A tyrosine on a helix of the target, a DUF3617 family protein, lies between the two interface helices of the 63-residue minibinder examined here. All structures and binding effects described are computational predictions, not measurements.

Target sequence: MMKYLLISILLLAWSFCVQSEEVFPWIMGKYSVQLKQPCTIQVQVNESLQEINNVFGKNIDCSIANLSQTNIPNAFVIGGGHILIIEKKINIGETCRRVSKALYLPNVGEAVISKKEVKSGNCDGHIEGNSAMYLVSPHLK

Starting binder: MVDRDEKRDLLDRAFRLSMELSRRNEEAADELMEAYMRLRESGSRRDYRAAERLYERLEREAQ

Structure prediction before any mutation:
């Protein structure tokens, strides 16, 4: 009796571990996008998985940016694909600043994270279309 | 605070120039976009004048 109880507990613990590690993907066109810390972007198209590591440098966390005061991702549709904004927040005392990069999800080809960044002097807003286009422009053809 | 139409006009011009420069003079394009973001966020006359001076210099150099 006791040996079967221990086996049951181990199976339940296994289920908890698996569930606690899952992150729901963001769907953008053909792309499924997940983010893991430290700032690792997993981009999936069908069965192909692309991984972009250390977007803001080693051991630096990040997040998918939202439209200001919402839980709606800050994303854009352009003629060549989709743009999803990735950001890190820097909190020093009462100040909060943001650094943003663009994840470019082209209709043709592989996802790419922008080399350029845009800095914001506060964390209350969101970056807009011009800044997003500036970030992705070196990666457009 | 800067007039809304003047701010919008300078922001549009700065953005267009930064895009033109992005592949020819990346450092200048980045500097202009930093001034762009500062002006957009603050709307202050100081940031407007800084962006305007930078824009005029870079526009002249690009010609």

At the start, binder Ser18, Met19, Ala29, Asp30 and Met33 surround this tyrosine, Tyr134, while target Lys116 and Glu128 form salt bridges with the binder's second helix. Each step edits the current lead, initially the starting binder, and is compared with it. Edits are carried forward only when the variant ranks better.

Step 1 changes methionine 37 to leucine in the second helix, and computed binding goes down sharply. Met37 rests against target Val118, and the variant has no reliable placement on the target. The shorter, branched leucine may fit this surface less well than flexible methionine.

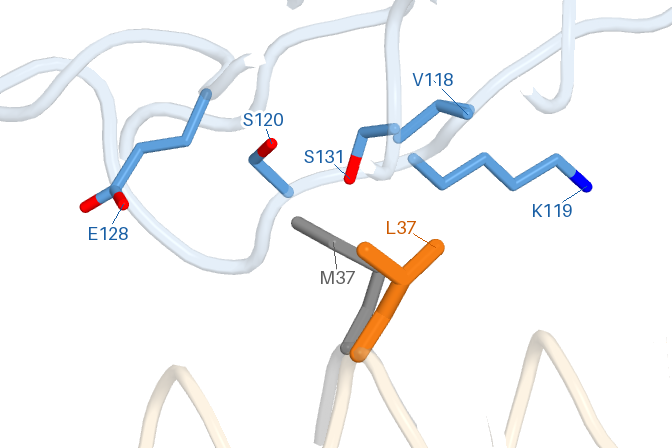
Methionine 37 to leucine, with the old side chain in gray, the new one in orange, and target residues including Val118 and Ser131 in blue. Throughout, dashed lines are the polar contacts of just the one model drawn; the description keeps to bonds found in a majority of the models.

Step 2 changes phenylalanine 15 to asparagine and alanine 29 to proline, and ranks far worse. In the lead, Phe15 of the first helix lies against target Asn130, and Ala29 of the second makes a backbone hydrogen bond to target Tyr134. No dependable complex emerges, perhaps because asparagine offers less packing surface or proline distorts the helix.

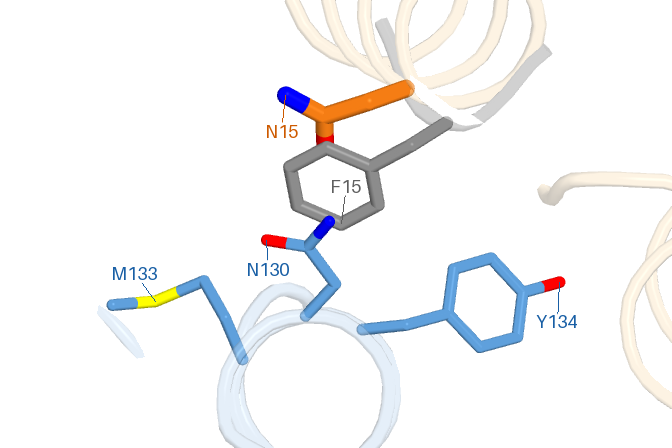
Phenylalanine 15 to asparagine, overlaid on the lead's pose beside target Asn130, Met133 and Tyr134.

Step 3, serine 18 to glycine with glutamate 26 to lysine, is predicted to weaken binding greatly. Ser18 touches target Tyr134, and Glu26 forms a salt bridge with target Lys116. The variant's position is uncertain, but lysine could repel Lys116, and glycine could loosen the first helix.

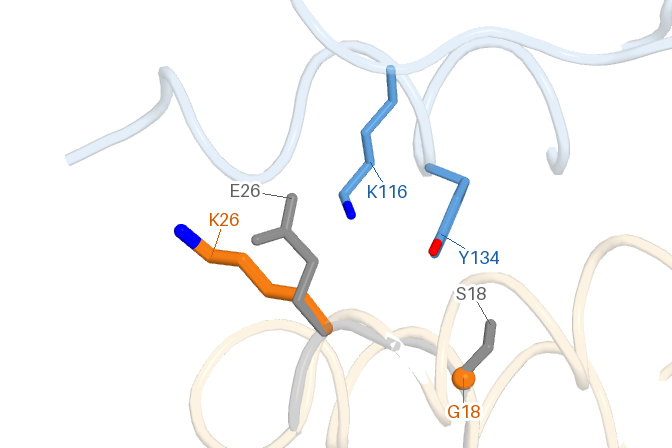
Glutamate 26 to lysine and serine 18 to glycine, overlaid on the lead's pose with target Lys116 and Tyr134.

In step 4, phenylalanine 15 to methionine and alanine 29 to leucine leave predicted binding much reduced. The original residues contact target Asn130 and Tyr134, respectively, and the new contacts cannot be assigned. Loss of the aromatic ring and crowding beside the tyrosine are both plausible causes.

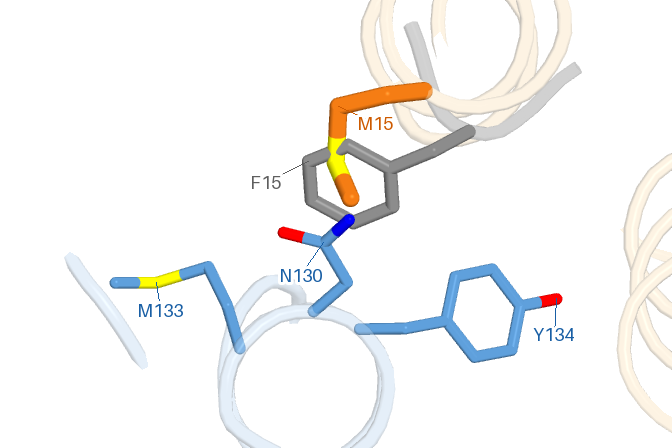
Phenylalanine 15 to methionine, overlaid on the lead's pose near target Asn130, Met133 and Tyr134.

Step 5 combines glutamate 26 to aspartate with glutamate 41 to lysine, and ranks worse. Glu26 pairs with target Lys116, while Glu41, farther along the second helix, hydrogen-bonds to target Ser120 and the Gly121 backbone. The variant is not placed reliably. Aspartate keeps the charge but may lack the reach, and lysine's side chain cannot accept hydrogen bonds as glutamate's does.

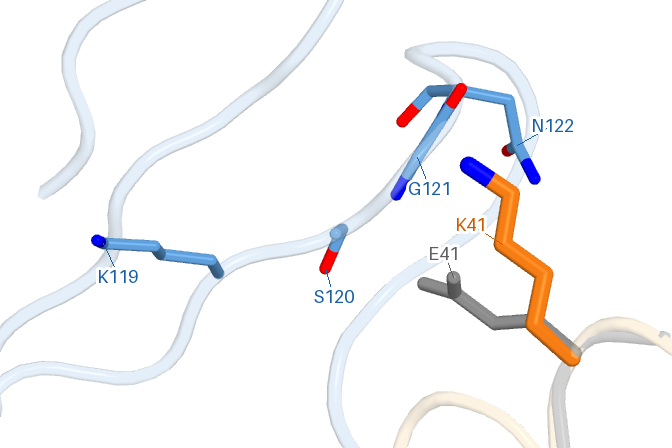
Glutamate 41 to lysine, overlaid on the lead's pose beside target Ser120, Gly121 and Asn122.

Step 6 changes arginine 23 to glycine and tyrosine 36 to arginine, and predicted binding is improved. Arg23, in the binder's loop, only grazes target Ser137 and Leu140, and Gly23 makes no lasting contact. On the second helix, Tyr36 hydrogen-bonds to target Glu128 and Asn130, whereas Arg36 forms a salt bridge with Glu128. Binder Met33 and Met37 gain packing against target Ser131 and Ile127, respectively, although Ala29 loses its backbone bond to target Tyr134. The new charge pair is a plausible benefit, but the two edits cannot be credited separately. Both enter the current lead.

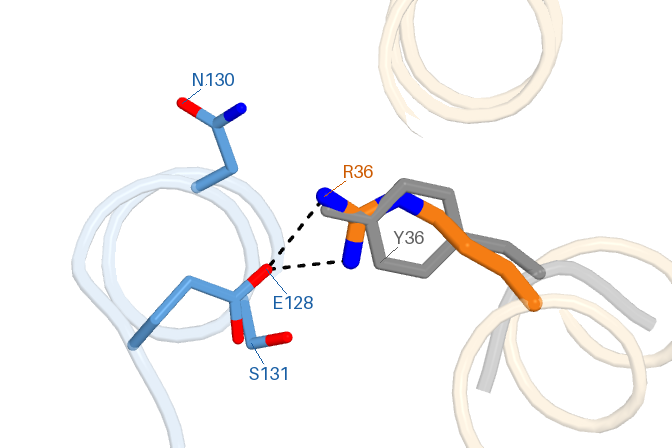
Tyrosine 36 to arginine, with target Glu128, Asn130 and Ser131.

With methionine 33 to valine and glutamate 41 to leucine in step 7, computed binding goes down steeply. Met33 sits against target Ser131 and Tyr134, and Glu41 in this lead bonds to target Arg98, Ser120 and Gly121. No clear bound arrangement is found. Valine may be too short to fill methionine's space, and leucine has no polar group to replace the carboxylate.

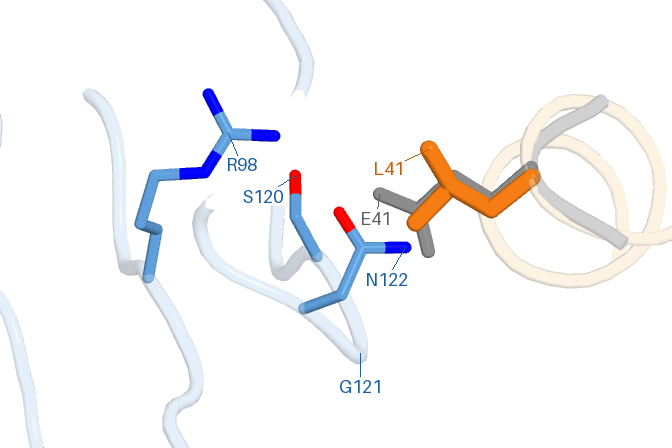
Glutamate 41 to leucine, overlaid on the lead's pose with target Arg98, Ser120 and Gly121.

Step 8, arginine 16 to proline, ranks far worse. Arg16 has no persistent contact with the target, so lost contacts do not explain the result or the variant's uncertain placement. Proline probably disrupts the first helix, which presents binder Phe15 and Met19.

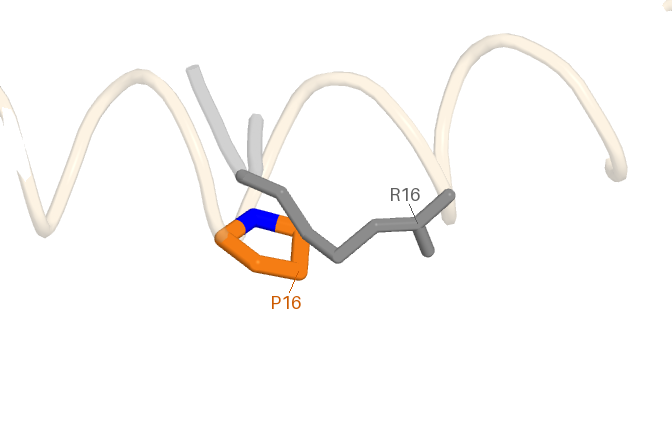
Arginine 16 to proline, with no target residue near enough to draw.

Step 9 changes arginine 40 to serine and is predicted to weaken binding. From the second helix, Arg40 lies along target Glu128, forms a salt bridge with it and hydrogen-bonds to the target's His126 backbone. The variant's contacts are unresolved, but a short, neutral serine is unlikely to fill these roles.

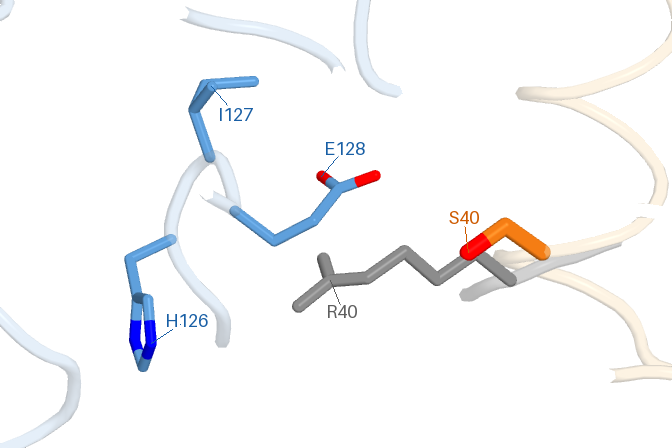
Arginine 40 to serine, with target His126, Ile127 and Glu128.

Step 10 pairs methionine 19 to glycine with arginine 36 to lysine, and predicted binding is greatly reduced. Met19 covers target Tyr134 and Ser137, and Arg36 pairs with target Glu128. The modelled complex is unreliable. Glycine removes a packing side chain, and lysine, though still positive, may not reproduce arginine's geometry.

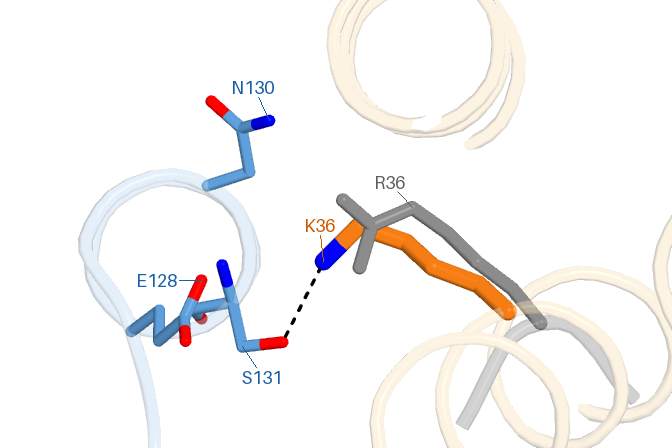
Arginine 36 to lysine, with target Glu128, Asn130 and Ser131.

Step 11 changes glutamate 34 to aspartate, and computed binding goes up. Both residues form a salt bridge from the second helix to target Lys119, so the contacts do not explain the gain. The shorter side chain may give up less freedom on pairing. Asp34 joins the current lead.

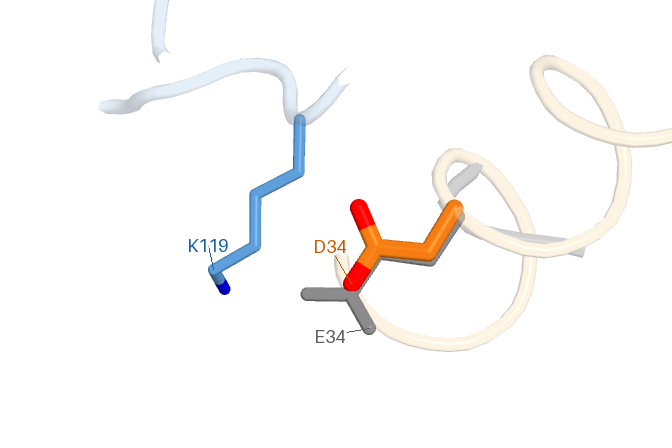
Glutamate 34 to aspartate, with target Lys119.

Step 12, phenylalanine 15 to histidine with aspartate 30 to leucine, ranks far worse. Phe15 now contacts target Asn130 and Met133, while Asp30 forms a salt bridge with target Lys116 and hydrogen bonds with Tyr134. The variant has no well-defined pose. Leucine cannot supply the carboxylate's bonds, and the more polar histidine may pack less well.

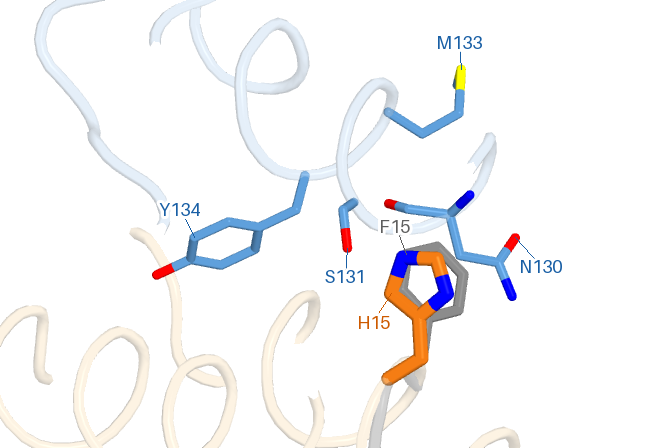
Phenylalanine 15 to histidine, overlaid on the lead's pose beside target Asn130, Met133 and Tyr134.

In step 13, methionine 19 to serine and arginine 36 to asparagine are predicted to weaken binding severely. The new contacts are uncertain, but both replacements are short and neutral. They probably forfeit packing against target Tyr134 and Ser137 and the salt bridge to target Glu128, respectively.

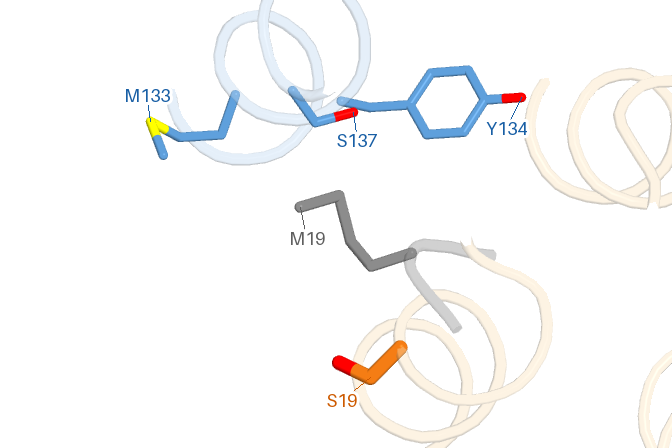
Methionine 19 to serine, overlaid on the lead's pose with target Met133, Tyr134 and Ser137.

Step 14 changes serine 18 to alanine and alanine 29 to glycine, and ranks far better. Ala18 keeps serine's contact with target Tyr134, while Gly29 trades alanine's packing for a backbone hydrogen bond to the same tyrosine. Binder Ser22 switches its hydrogen bond from target Lys116 to Ser137. Trimming a hydroxyl from one helix and a methyl from the other may let the ring settle more snugly, though neither edit is tested alone. Both pass into the current lead.

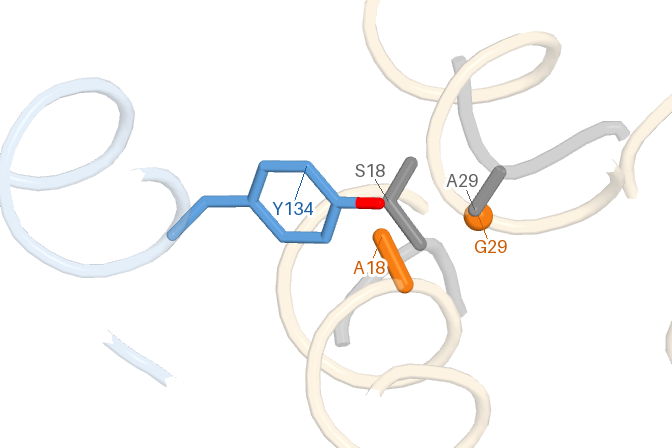
Alanine 29 to glycine and serine 18 to alanine, with target Tyr134.

Step 15 combines arginine 36 to tyrosine with glutamate 41 to threonine, and computed binding goes down markedly. Tyr36 hydrogen-bonds to target Asn130 in place of the salt bridge to Glu128. Thr41 only brushes target Asn122, giving up glutamate's contacts with Ser120 and Gly121. Binder Glu26 gains packing against target Lys116, but Arg40 loses its bond to the target's His126 backbone. The thinner polar network along the second helix probably accounts for the decline.

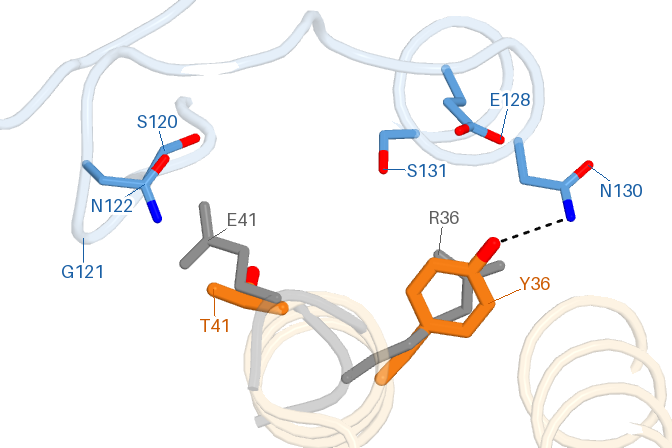
Arginine 36 to tyrosine and glutamate 41 to threonine, with target Ser120, Gly121, Asn122, Glu128 and Asn130.

After glycine 29 to leucine and arginine 40 to lysine in step 16, predicted binding is much reduced. Leu29 presses against target Tyr134 without the backbone bond, and binder Ala18 loses that tyrosine while Met19 and Ser22 lose target Ser137. This suggests that the added bulk displaces the first helix and loop. Lys40 still touches target Glu128 but lacks arginine's salt bridge and its bond to His126, so either edit could contribute.

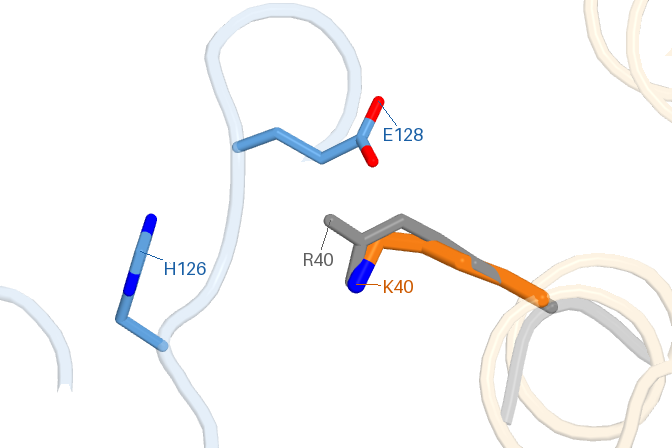
Arginine 40 to lysine, with target His126 and Glu128.

Step 17, glutamate 26 to histidine with arginine 36 to leucine, ranks far worse. The original residues form salt bridges with target Lys116 and Glu128, respectively. The variant cannot be positioned with confidence, possibly because both target charges lose a complementary partner.

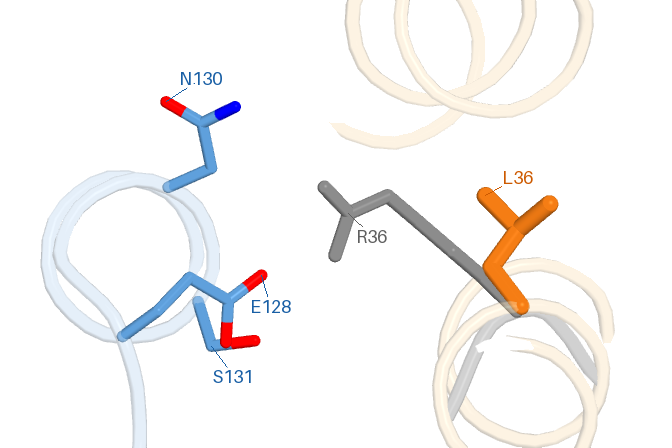
Arginine 36 to leucine, overlaid on the lead's pose near target Glu128, Asn130 and Ser131.

Step 18 changes alanine 18 to isoleucine and glutamate 41 to arginine, and computed binding goes down sharply. Ala18 abuts target Tyr134, while Glu41 lies against target Ser120 and bonds to the Gly121 backbone. No trustworthy pose results. Isoleucine may crowd the tyrosine, and arginine's side chain cannot accept a hydrogen bond from a backbone amide.

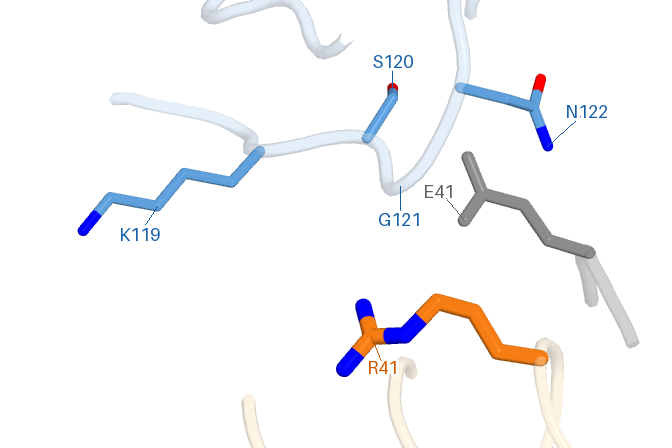
Glutamate 41 to arginine, with target Lys119, Ser120, Gly121 and Asn122.

Step 19, aspartate 30 to proline, is predicted to weaken binding greatly. Asp30 engages both Lys116 and Tyr134 of the target, and the variant's contacts remain undefined. Proline removes the carboxylate and may also bend the second helix, two effects that cannot be separated here.

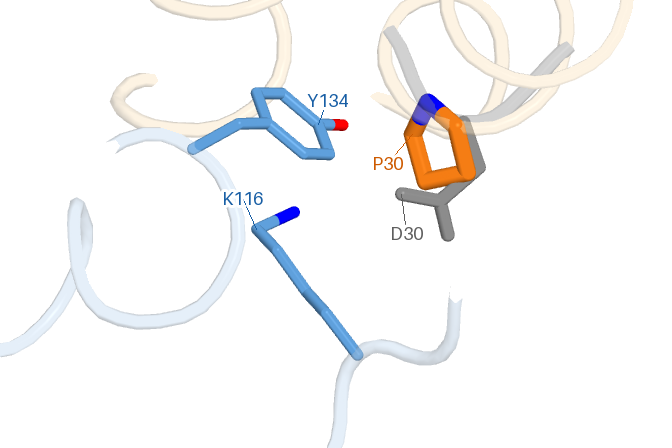
Aspartate 30 to proline, overlaid on the lead's pose with target Lys116 and Tyr134.

The best design overall is the lead from step 14, which ranks far better than the start and has a confidently predicted interface. It carries serine 18 to alanine, arginine 23 to glycine, alanine 29 to glycine, glutamate 34 to aspartate and tyrosine 36 to arginine.

Final binder: MVDRDEKRDLLDRAFRLAMELSGRNEEAGDELMDARMRLRESGSRRDYRAAERLYERLEREAQ

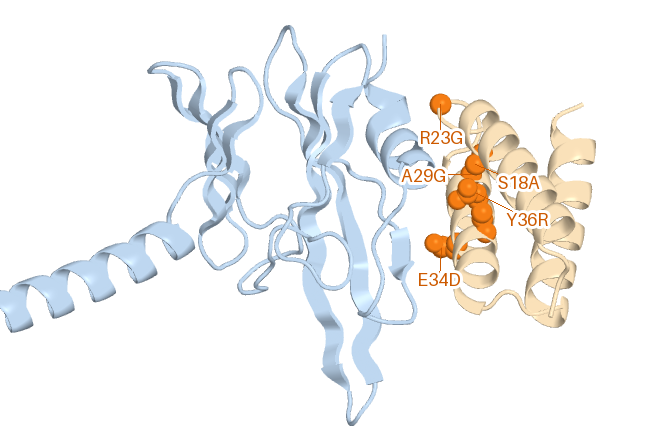
The whole final complex, with the target in pale blue, the binder in pale orange and side chains that differ from the start as orange spheres.

The predictions favor a binder that encloses target Tyr134 while leaving room for its ring. That means small residues at binder positions 18 and 29, best as alanine and glycine together, long nonpolar side chains at Met19 and Met33, and hydrogen bonding from Asp30. Beside this pocket, binder Phe15 covers target Asn130 and Met133, Ser22 bonds to target Ser137, and Met37 meets target Val118, where even leucine is a poor substitute.

Along the second helix, the predictions favor complementary charges: binder Glu26 and Asp30 facing target Lys116, aspartate over glutamate at position 34 near target Lys119, and Arg36 and Arg40 facing target Glu128. Binder Glu41 supplies a hydrogen-bond acceptor for the target's Gly121 backbone. The preferences at positions 34, 37 and 40 rest on single edits, while most others come from paired edits and are less certain. The predictions disfavor proline in either helix, bulk at positions 18 and 29, shortening of the packing methionines, and removal or reversal of the charges that face the target.